Client: The target is a DUF3617 family protein from Sphingomonadales: MTSKLPFAVTAFAAALSAATPAAAAPLSTWYGRYAYSESLGRIGGAPGEGPAAFVDHVLTIGRNGCTLTRQGFQTNQRIRCTVTPQGQSAIVKFYAFDSGAARGPRFSRGQPLLTLTRSGPRLLTRWQGVTRMDGTRPTQVAFRRQ

My starting antibody Fv is: VH: QVQLQESGPGLVKPSETLSLTCTVSGGSISSGLYFWGWIRQPPGKGLEWIGSIFYDGATNYNPSLKSRVTISVDTSKNQFSLKMNSMTAADTAVYYCARHELKRTDKKKKIHENFLDYWGQGTLVTVSS VL: QSALTQPPSVSGAPGQRVAISCTGSSAKVFGGYDVHWYQQLPRTAPKLLIYGNNKRPSGVPDRFSGSQSGTSASLVITGLQPEDEADYFCQSLDFSANAYVFGTGTKVTVL

The two are predicted to dock like this:
């Protein structure tokens, strides 16, 4: 059996050049108002009775900045955010609570809150630094453009 | 076992701001589905809910008080706080902090009941010159 | 402001049954919302006694029971004991105001 020649492990100074990463889409391509209504079910009474309870999550991205508002059952909150485009995605990052209502290690400036991906008329979200009011961090929740 | 303890001044002058802090031990403010609330009771009288806060700063206030009330949370200290502006003699009361448990009772999409399962021992606040 | 109305006082001898009503002033307060009950012993903080209309937390004796129908709820104490002498408060939600409301309170006296 003849041994094969060693691979040419030398010295092409051309490392395998990774293709130049595609530039991130401009921030303005993410501008819009996006809404998601979280159903909490019905309150009080026997199962299936009572009023339906919701929390409406609204993400607004525009020239004047980013806000994430959460309003509904037992909830009224406004978060100021920033948005960093990253490839075909964007990262929504914590900036401040509008009223200064909460502090702590989970709310550091620049902390990722949501990762955004487009899917036709929908904005798919992966939840990171924020939870739904049921305490979950879903990997894929669709916000609808308004 | 979760325990709550109120702290702050027992005496406040009229027109000044009350500032109280509730320290939570035996559990984390940032875990679970809990709201953290303030309730007051004038001497010899009933209970009045002031407001509640979620760990992420989502608030809900008694409409009759909301113009002068601010509740805040500091998860790094495991504390939440009450500020009430423009205090008068009518605001003399025992102030309690408490936890609202939000508890799913079954899988039929009924939300959890929103009851106060742990209370601090209370602190008397007197408004007097 | 919405209120829940309770009788100011009820009394009974040891071993007897007492009942405390809690009545909503509008359908928006009770219209299918859960009612919770708290016991307040003299000079102490309130303590959860009944939640979700009729559920007992761990450590609450089964002589305490609750029910809810329409705009009214009831707390029943059977086999009344001397240590049951306390103030009792109901609590519910005014959904339209997004506000928790307490009952006016009932003093239970054990004779």
């Amino acid at each position: 059996m003849t041994s094969k020649l060693p691979f040419a492990v030398t010295a092409f100074a051309a490392a395998l050049s990774a293709a130049t990463p595609a530039a991130a889409a401009p921030l303005s391509t993410w501008y819009g108002r996006y809404a998601y209504s979280e159903s909490l079910g019905r309150i009080g009474g026997a199962p299936g009775e009572g009023p339906a309870a919701f929390v409406d999550h609204v993400l607004t991205i525009g020239r004047n900045g980013c806000t994430l508002t959460r309003q509904g059952f037992q909830t009224n909150q406004r978060i100021r955010c920033t948005v960093t485009p990253q490839g075909q995605s964007a990262i929504v990052k914590f900036y401040a609570f509008d009223s200064g209502a909460a502090r702590g290690p989970r709310f550091s400036r620049g902390q990722p809150l949501l990762t955004l991906t487009r899917s036709g008329p929908r904005l798919l979200t992966r939840w990171q630094g924020v939870t739904r009011m049921d305490g979950t961090r879903p990997t894929q929740v669709a916000f609808r453009r308004q | 076992q979760v325990q709550l303890q109120e702290s702050g001044p027992g005496l406040v002058k009229p027109s000044e701001t009350l500032s109280l802090t509730c320290t939570v031990s035996g559990g984390s403010i940032s875990s679970g589905l809990y709201f953290w609330g303030w309730i007051r009771q004038p001497p010899g009288k009933g209970l009045e809910w002031i407001g509640s806060i979620f760990y992420d700063g989502a608030t809900n206030y008694n409409p009759s008080l909301k113009s002068r009330v601010t509740i805040s949370v500091d998860t790094s200290k495991n504390q939440f706080s009450l500020k009430m502006n423009s205090m008068t003699a009518a605001d003399t009361a025992v102030y309690y902090c408490a936890r609202h448990e939000l508890k799913r009772t079954d899988k039929k999409k009924k939300i959890h009941e929103n009851f106060l399962d742990y209370w601090g021992q209370g602190t008397l606040v007197t408004v007097s010159s | 402001q919405s209120a829940l109305t309770q009788p100011p006082s009820v009394s009974g001898a040891p071993g007897q049954r007492v009942a405390i009503s809690c009545t909503g002033s509008s359908a928006k307060v009770f219209g299918g919302y859960d009612v919770h009950w708290y016991q307040q012993l003299p000079r102490t903080a309130p303590k959860l006694l009944i939640y979700g209309n009729n559920k007992r937390p761990s450590g609450v004796p089964d002589r305490f029971s609750g029910s809810q129908s329409g705009t009214s709820a009831s707390l029943v104490i059977t086999g009344l004991q001397p240590e049951d002498e306390a103030d009792y408060f109901c609590q519910s939600l005014d959904f339209s105001a997004n506000a928790y409301v307490f009952g006016t309170g009932t003093k239970v006296t054990v004779l």

Where do they meet?

Consultant: Every structure and binding effect here is computed, not measured. Numbering is sequential along each chain. Heavy-chain CDR-H2 meets target Arg70 and Gln74 to Gln77, while nearby framework pairs with the backbone of target Ala101 and Arg103. CDR-H3 and the light chain cover target Leu40, Ile43, Pro51 and Phe73. Each trial builds on the best design so far, the incumbent.

Client: Would heavy-chain Thr59Ser/Glu113Asp with light-chain Tyr33Leu bind less well than the start?

Consultant: No, it is predicted to bind far better, and becomes the incumbent. Heavy-chain Ser59 adds a hydrogen bond to target Asn76, and heavy-chain Asp113 gains only glancing contact. Light-chain Leu33 keeps target Pro51 and adds Ile43, plausibly suiting that nonpolar patch, though no replacement earns the credit alone.

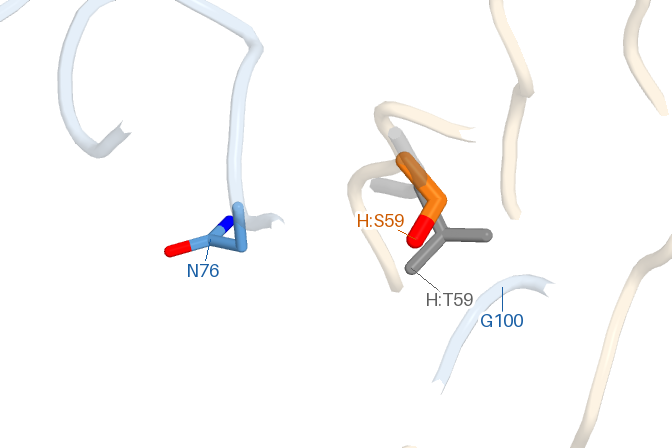
Heavy-chain Thr59Ser near target Asn76 and Gly100, with the old side chain gray, the new orange and target residues blue. Each close-up shows one of several predicted models, with close polar atoms joined by dashes; the text goes by what most predictions agree on, which may be fewer bonds.

Client: Does heavy-chain Asp56Ser/Ser59Gln improve binding?

Consultant: No, predicted binding is far worse. Heavy-chain Asp56 forms a salt bridge with target Arg70, which neutral serine cannot. That may matter, but the variant cannot be placed reliably, so its contacts are unknown.

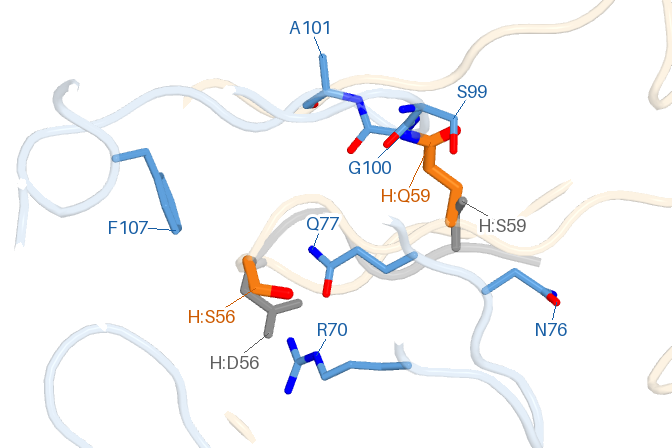
Heavy-chain Asp56Ser/Ser59Gln laid onto the incumbent's pose, near target Arg70, Asn76 and Gln77.

Client: Gain, loss or no change from heavy-chain Asp56Gly/Asn60Gln with light-chain Leu33Asp?

Consultant: A large predicted loss. No dependable arrangement emerges. Possible causes include removing target Arg70's charged partner, lengthening the amide bonded to target Gln74, and putting charge against target Ile43 and Pro51.

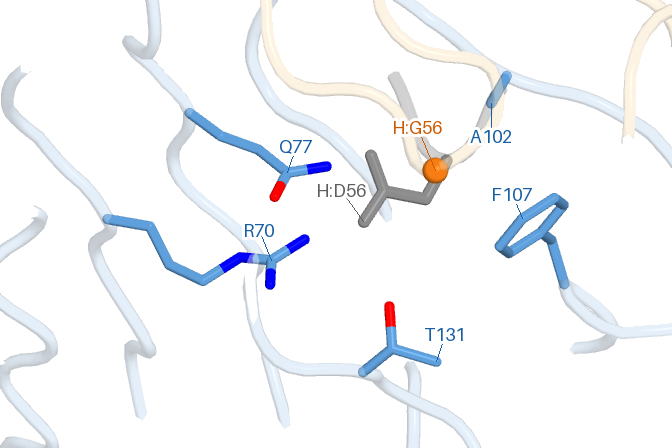
Heavy-chain Asp56Gly laid onto the incumbent's pose, near target Arg70, Gln77 and Phe107.

Client: Does heavy-chain Asp56Glu with light-chain Asp34Asn bind less well than the incumbent?

Consultant: Yes, far less well in the prediction. The asparagine keeps its predecessor's contacts, and the glutamate bridges to target Arg106 as well as Arg70. However, framework hydrogen bonds to target Ala101 and Arg103 disappear, so the longer acid may disturb the fit.

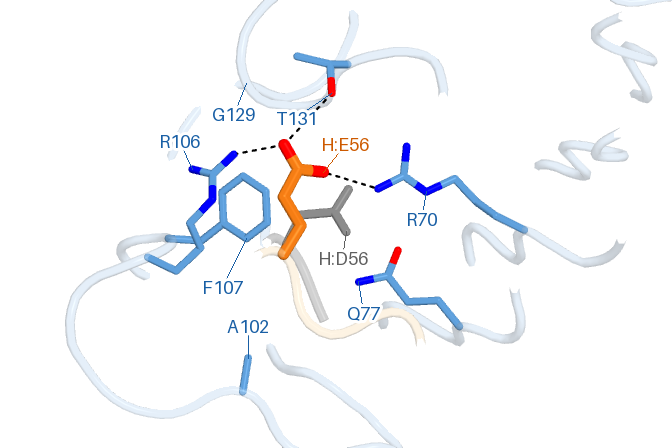
Heavy-chain Asp56Glu near target Arg70, Arg106 and Thr131.

Client: Would heavy-chain Ser30Pro with light-chain Phe95Val/Asn98Asp weaken binding?

Consultant: Yes, predicted binding falls sharply, with no trustworthy placement. Light-chain Phe95 rests against target Ile43, Pro51 and Phe73, which valine may be too small to cover. Light-chain Asn98 hydrogen-bonds to target Gly72 and Gln74, and aspartate lacks its side-chain donor. Heavy-chain Ser30 only grazes the target.

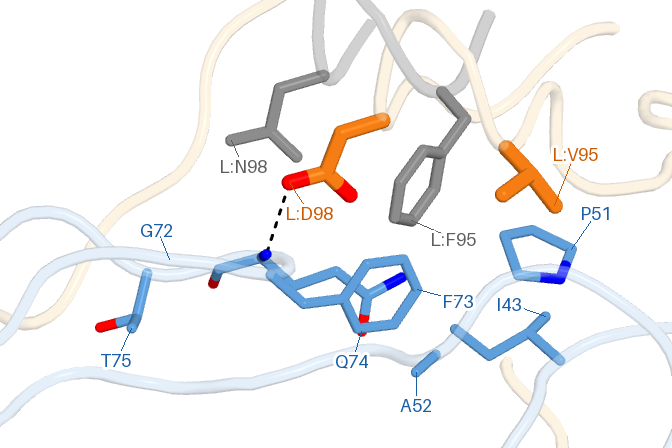
Light-chain Phe95Val/Asn98Asp near target Ile43, Pro51, Phe73 and Gln74.

Client: Does heavy-chain Ser59Thr/Ile111Thr/Asp113Ala make it bind better?

Consultant: No, predicted binding stays about the same, so the incumbent stands. Heavy-chain Thr59 still pairs with target Asn76. Heavy-chain position 111 trades target Leu40 for Ile43 and a Gly44 backbone bond, while the alanine remains marginal. Hydrogen bonds lost elsewhere may offset any benefit.

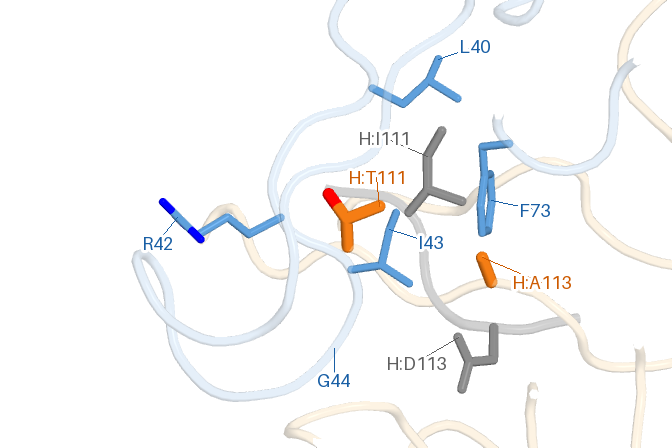
Heavy-chain Ile111Thr/Asp113Ala near target Leu40, Ile43 and Gly44.

Client: Gain, loss or no change from heavy-chain Thr105Val/Ile111Thr/Asn114Leu?

Consultant: A predicted gain, and the new incumbent. Heavy-chain Leu114 settles against target Phe73 and Gln74, where asparagine only brushes Gln74, so added nonpolar contact may help. Heavy-chain position 111 moves from target Leu40 to Gly44 and Gly45, and the valine makes no lasting contact.

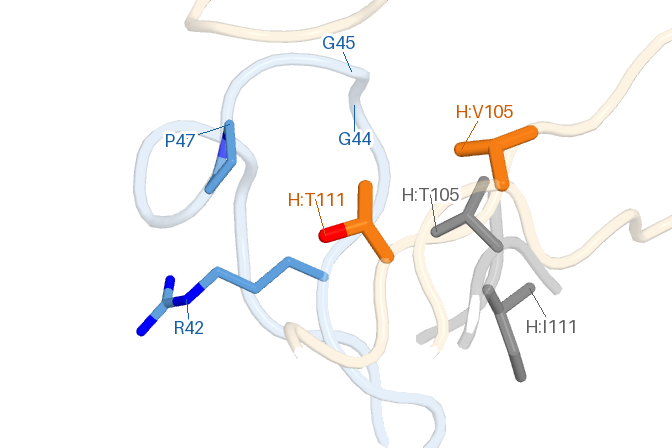
Heavy-chain Thr105Val/Ile111Thr with target Gly44, Gly45 and Pro47, the old binder laid onto the new pose.

Client: Does heavy-chain Gly57Pro with light-chain Asp34Tyr/Leu93Ile bind less well?

Consultant: Yes, it is predicted to bind worse. Proline fits closer than glycine to target Phe97, Ala101 and Ala102. But tyrosine loses the hydrogen bond to target Gly45's backbone, and isoleucine scarcely reaches target Phe73, which may outweigh that.

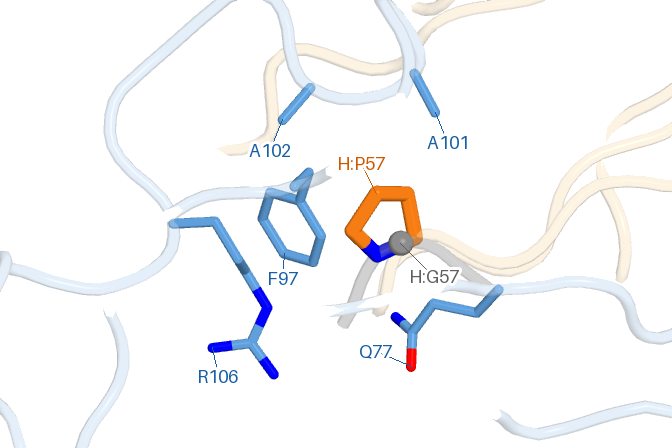
Heavy-chain Gly57Pro near target Gln77, Phe97, Ala101 and Ala102.

Client: Does heavy-chain Leu33Val/Leu102Val/Asp106Glu strengthen binding?

Consultant: No, modelled binding is far worse. Heavy-chain position 33 stays peripheral near target Asp134, 102 loses a faint touch on target Phe73, and 106 has no stable contact either way. These contacts do not explain so large a loss.

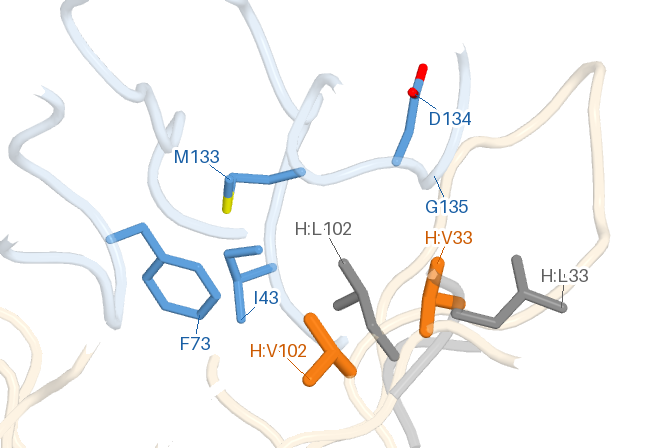
Heavy-chain Leu33Val/Leu102Val with target Phe73, Met133 and Asp134.

Client: Gain, loss or no change from heavy-chain Asp56Glu/Thr111Asp with light-chain Asp34Val?

Consultant: A large computed loss. Glutamate again adds target Arg106, and the new aspartate shifts to target Arg42. However, valine drops the bond to target Gly45, and light-chain Leu33 leaves target Ile43 and Pro51. The extra contacts apparently cannot compensate.

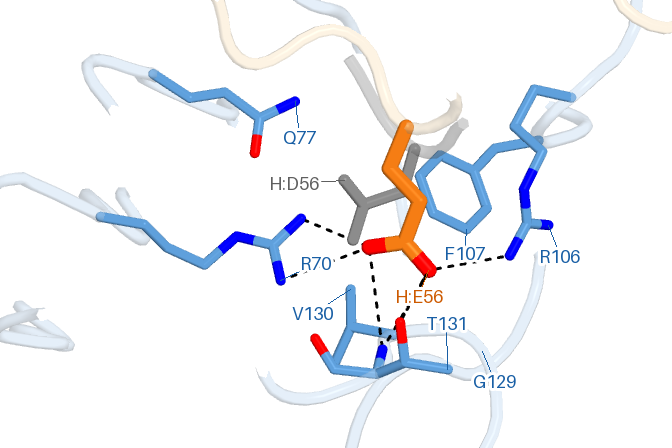
Heavy-chain Asp56Glu near target Arg70, Arg106, Val130 and Thr131.

Client: Does heavy-chain Asp113Leu with light-chain Leu33Thr/Asp34Thr bind less well?

Consultant: Yes, it is expected to bind far worse. The new leucine leans on target Gly44, but the threonines give up target Ile43 and the Gly45 bond. Framework pairing with target Ala101 also goes, suggesting a wider disturbance.

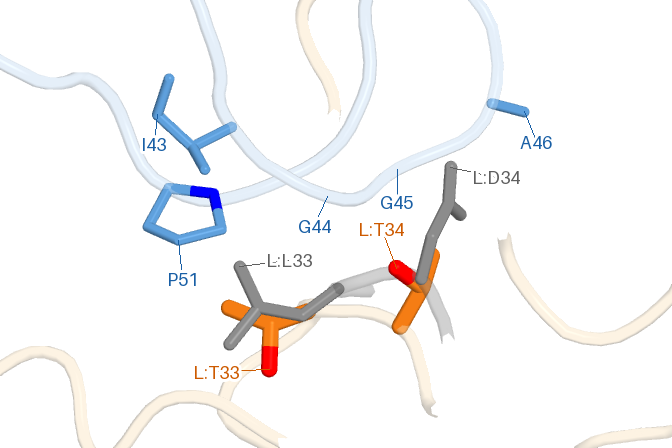
Light-chain Leu33Thr/Asp34Thr near target Ile43, Gly45 and Pro51.

Client: Would heavy-chain Tyr55Phe/His112Tyr bind less well than the incumbent?

Consultant: No, it is predicted to bind better, and takes over. Phenylalanine turns loose contacts into packing against target Thr131. Tyrosine keeps histidine's backbone pairing with target Arg42 and Gly44, and lies against Leu40 instead of bonding to its backbone. Either may improve the nonpolar fit.

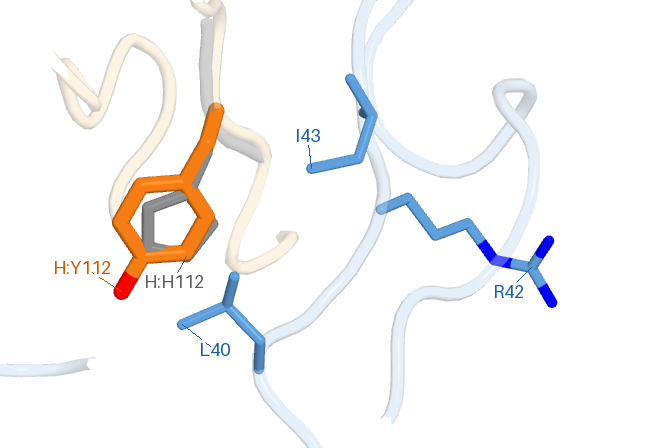
Heavy-chain His112Tyr near target Leu40, Arg42 and Ile43.

Client: Does heavy-chain Leu102Val with light-chain Gly31Lys/Phe95Tyr improve binding?

Consultant: No, predicted binding drops steeply. The shorter valine loses target Leu40, and lysine, like glycine, only skims target Pro51. Tyrosine bonds to target Ala52's backbone but loses Ile43 and Ala53, so its hydroxyl may suit this patch poorly.

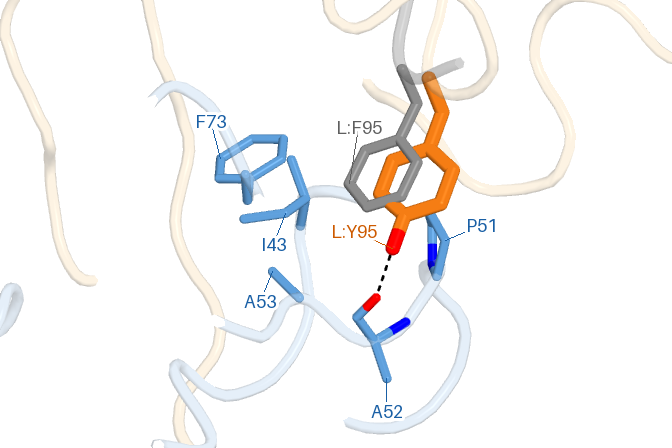
Light-chain Phe95Tyr near target Ile43, Ala52, Ala53 and Phe73.

Client: Gain, loss or no change from heavy-chain Ile53Phe/Asp56Asn/Ser59Tyr?

Consultant: A predicted loss. Tyrosine adds packing along target Ala102 to Gly104, while phenylalanine finds no steady partner. Asparagine forfeits the salt bridge to target Arg70, and framework contacts with target Ala101 vanish, both plausible costs.

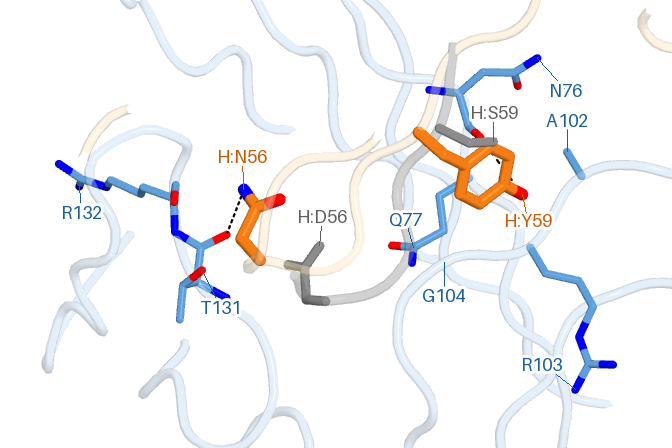
Heavy-chain Asp56Asn/Ser59Tyr near target Asn76, Arg103 and Thr131.

Client: Which design comes out best?

Consultant: The one carrying heavy-chain Tyr55Phe/Thr59Ser/Thr105Val/Ile111Thr/His112Tyr/Glu113Asp/Asn114Leu and light-chain Tyr33Leu, predicted to bind far better than the start: VH: QVQLQESGPGLVKPSETLSLTCTVSGGSISSGLYFWGWIRQPPGKGLEWIGSIFFDGASNYNPSLKSRVTISVDTSKNQFSLKMNSMTAADTAVYYCARHELKRVDKKKKTYDLFLDYWGQGTLVTVSS VL: QSALTQPPSVSGAPGQRVAISCTGSSAKVFGGLDVHWYQQLPRTAPKLLIYGNNKRPSGVPDRFSGSQSGTSASLVITGLQPEDEADYFCQSLDFSANAYVFGTGTKVTVL

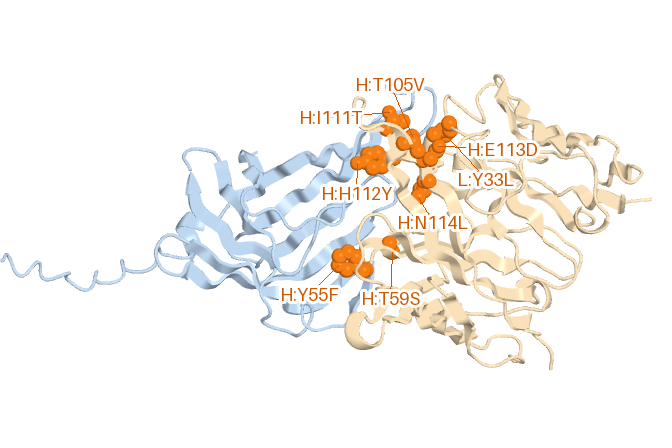
The final complex, with the target pale blue, the binder pale orange and side chains differing from the start as orange spheres.

Client: What does this target want from a binder?

Consultant: The replacements come in groups, so individual preferences are inferred. The predictions favor aspartate at heavy-chain 56, facing target Arg70, and at light-chain 34, facing target Gly45. Every trial replacing either fares worse, even with similar chemistry. They also favor serine or threonine at heavy-chain 59, and asparagines at heavy-chain 60 and light-chain 98 around target Gln74.

Across target Leu40, Ile43, Pro51 and Phe73, they favor sizeable nonpolar or aromatic side chains: heavy-chain Leu102, Tyr112 and Leu114, and light-chain Leu33, Leu93 and Phe95. Heavy-chain Phe55 similarly suits target Thr131. They disfavor shrinking those side chains, adding polarity to that light-chain patch, or gaining contacts at the expense of framework pairing with target Ala101 and Arg103.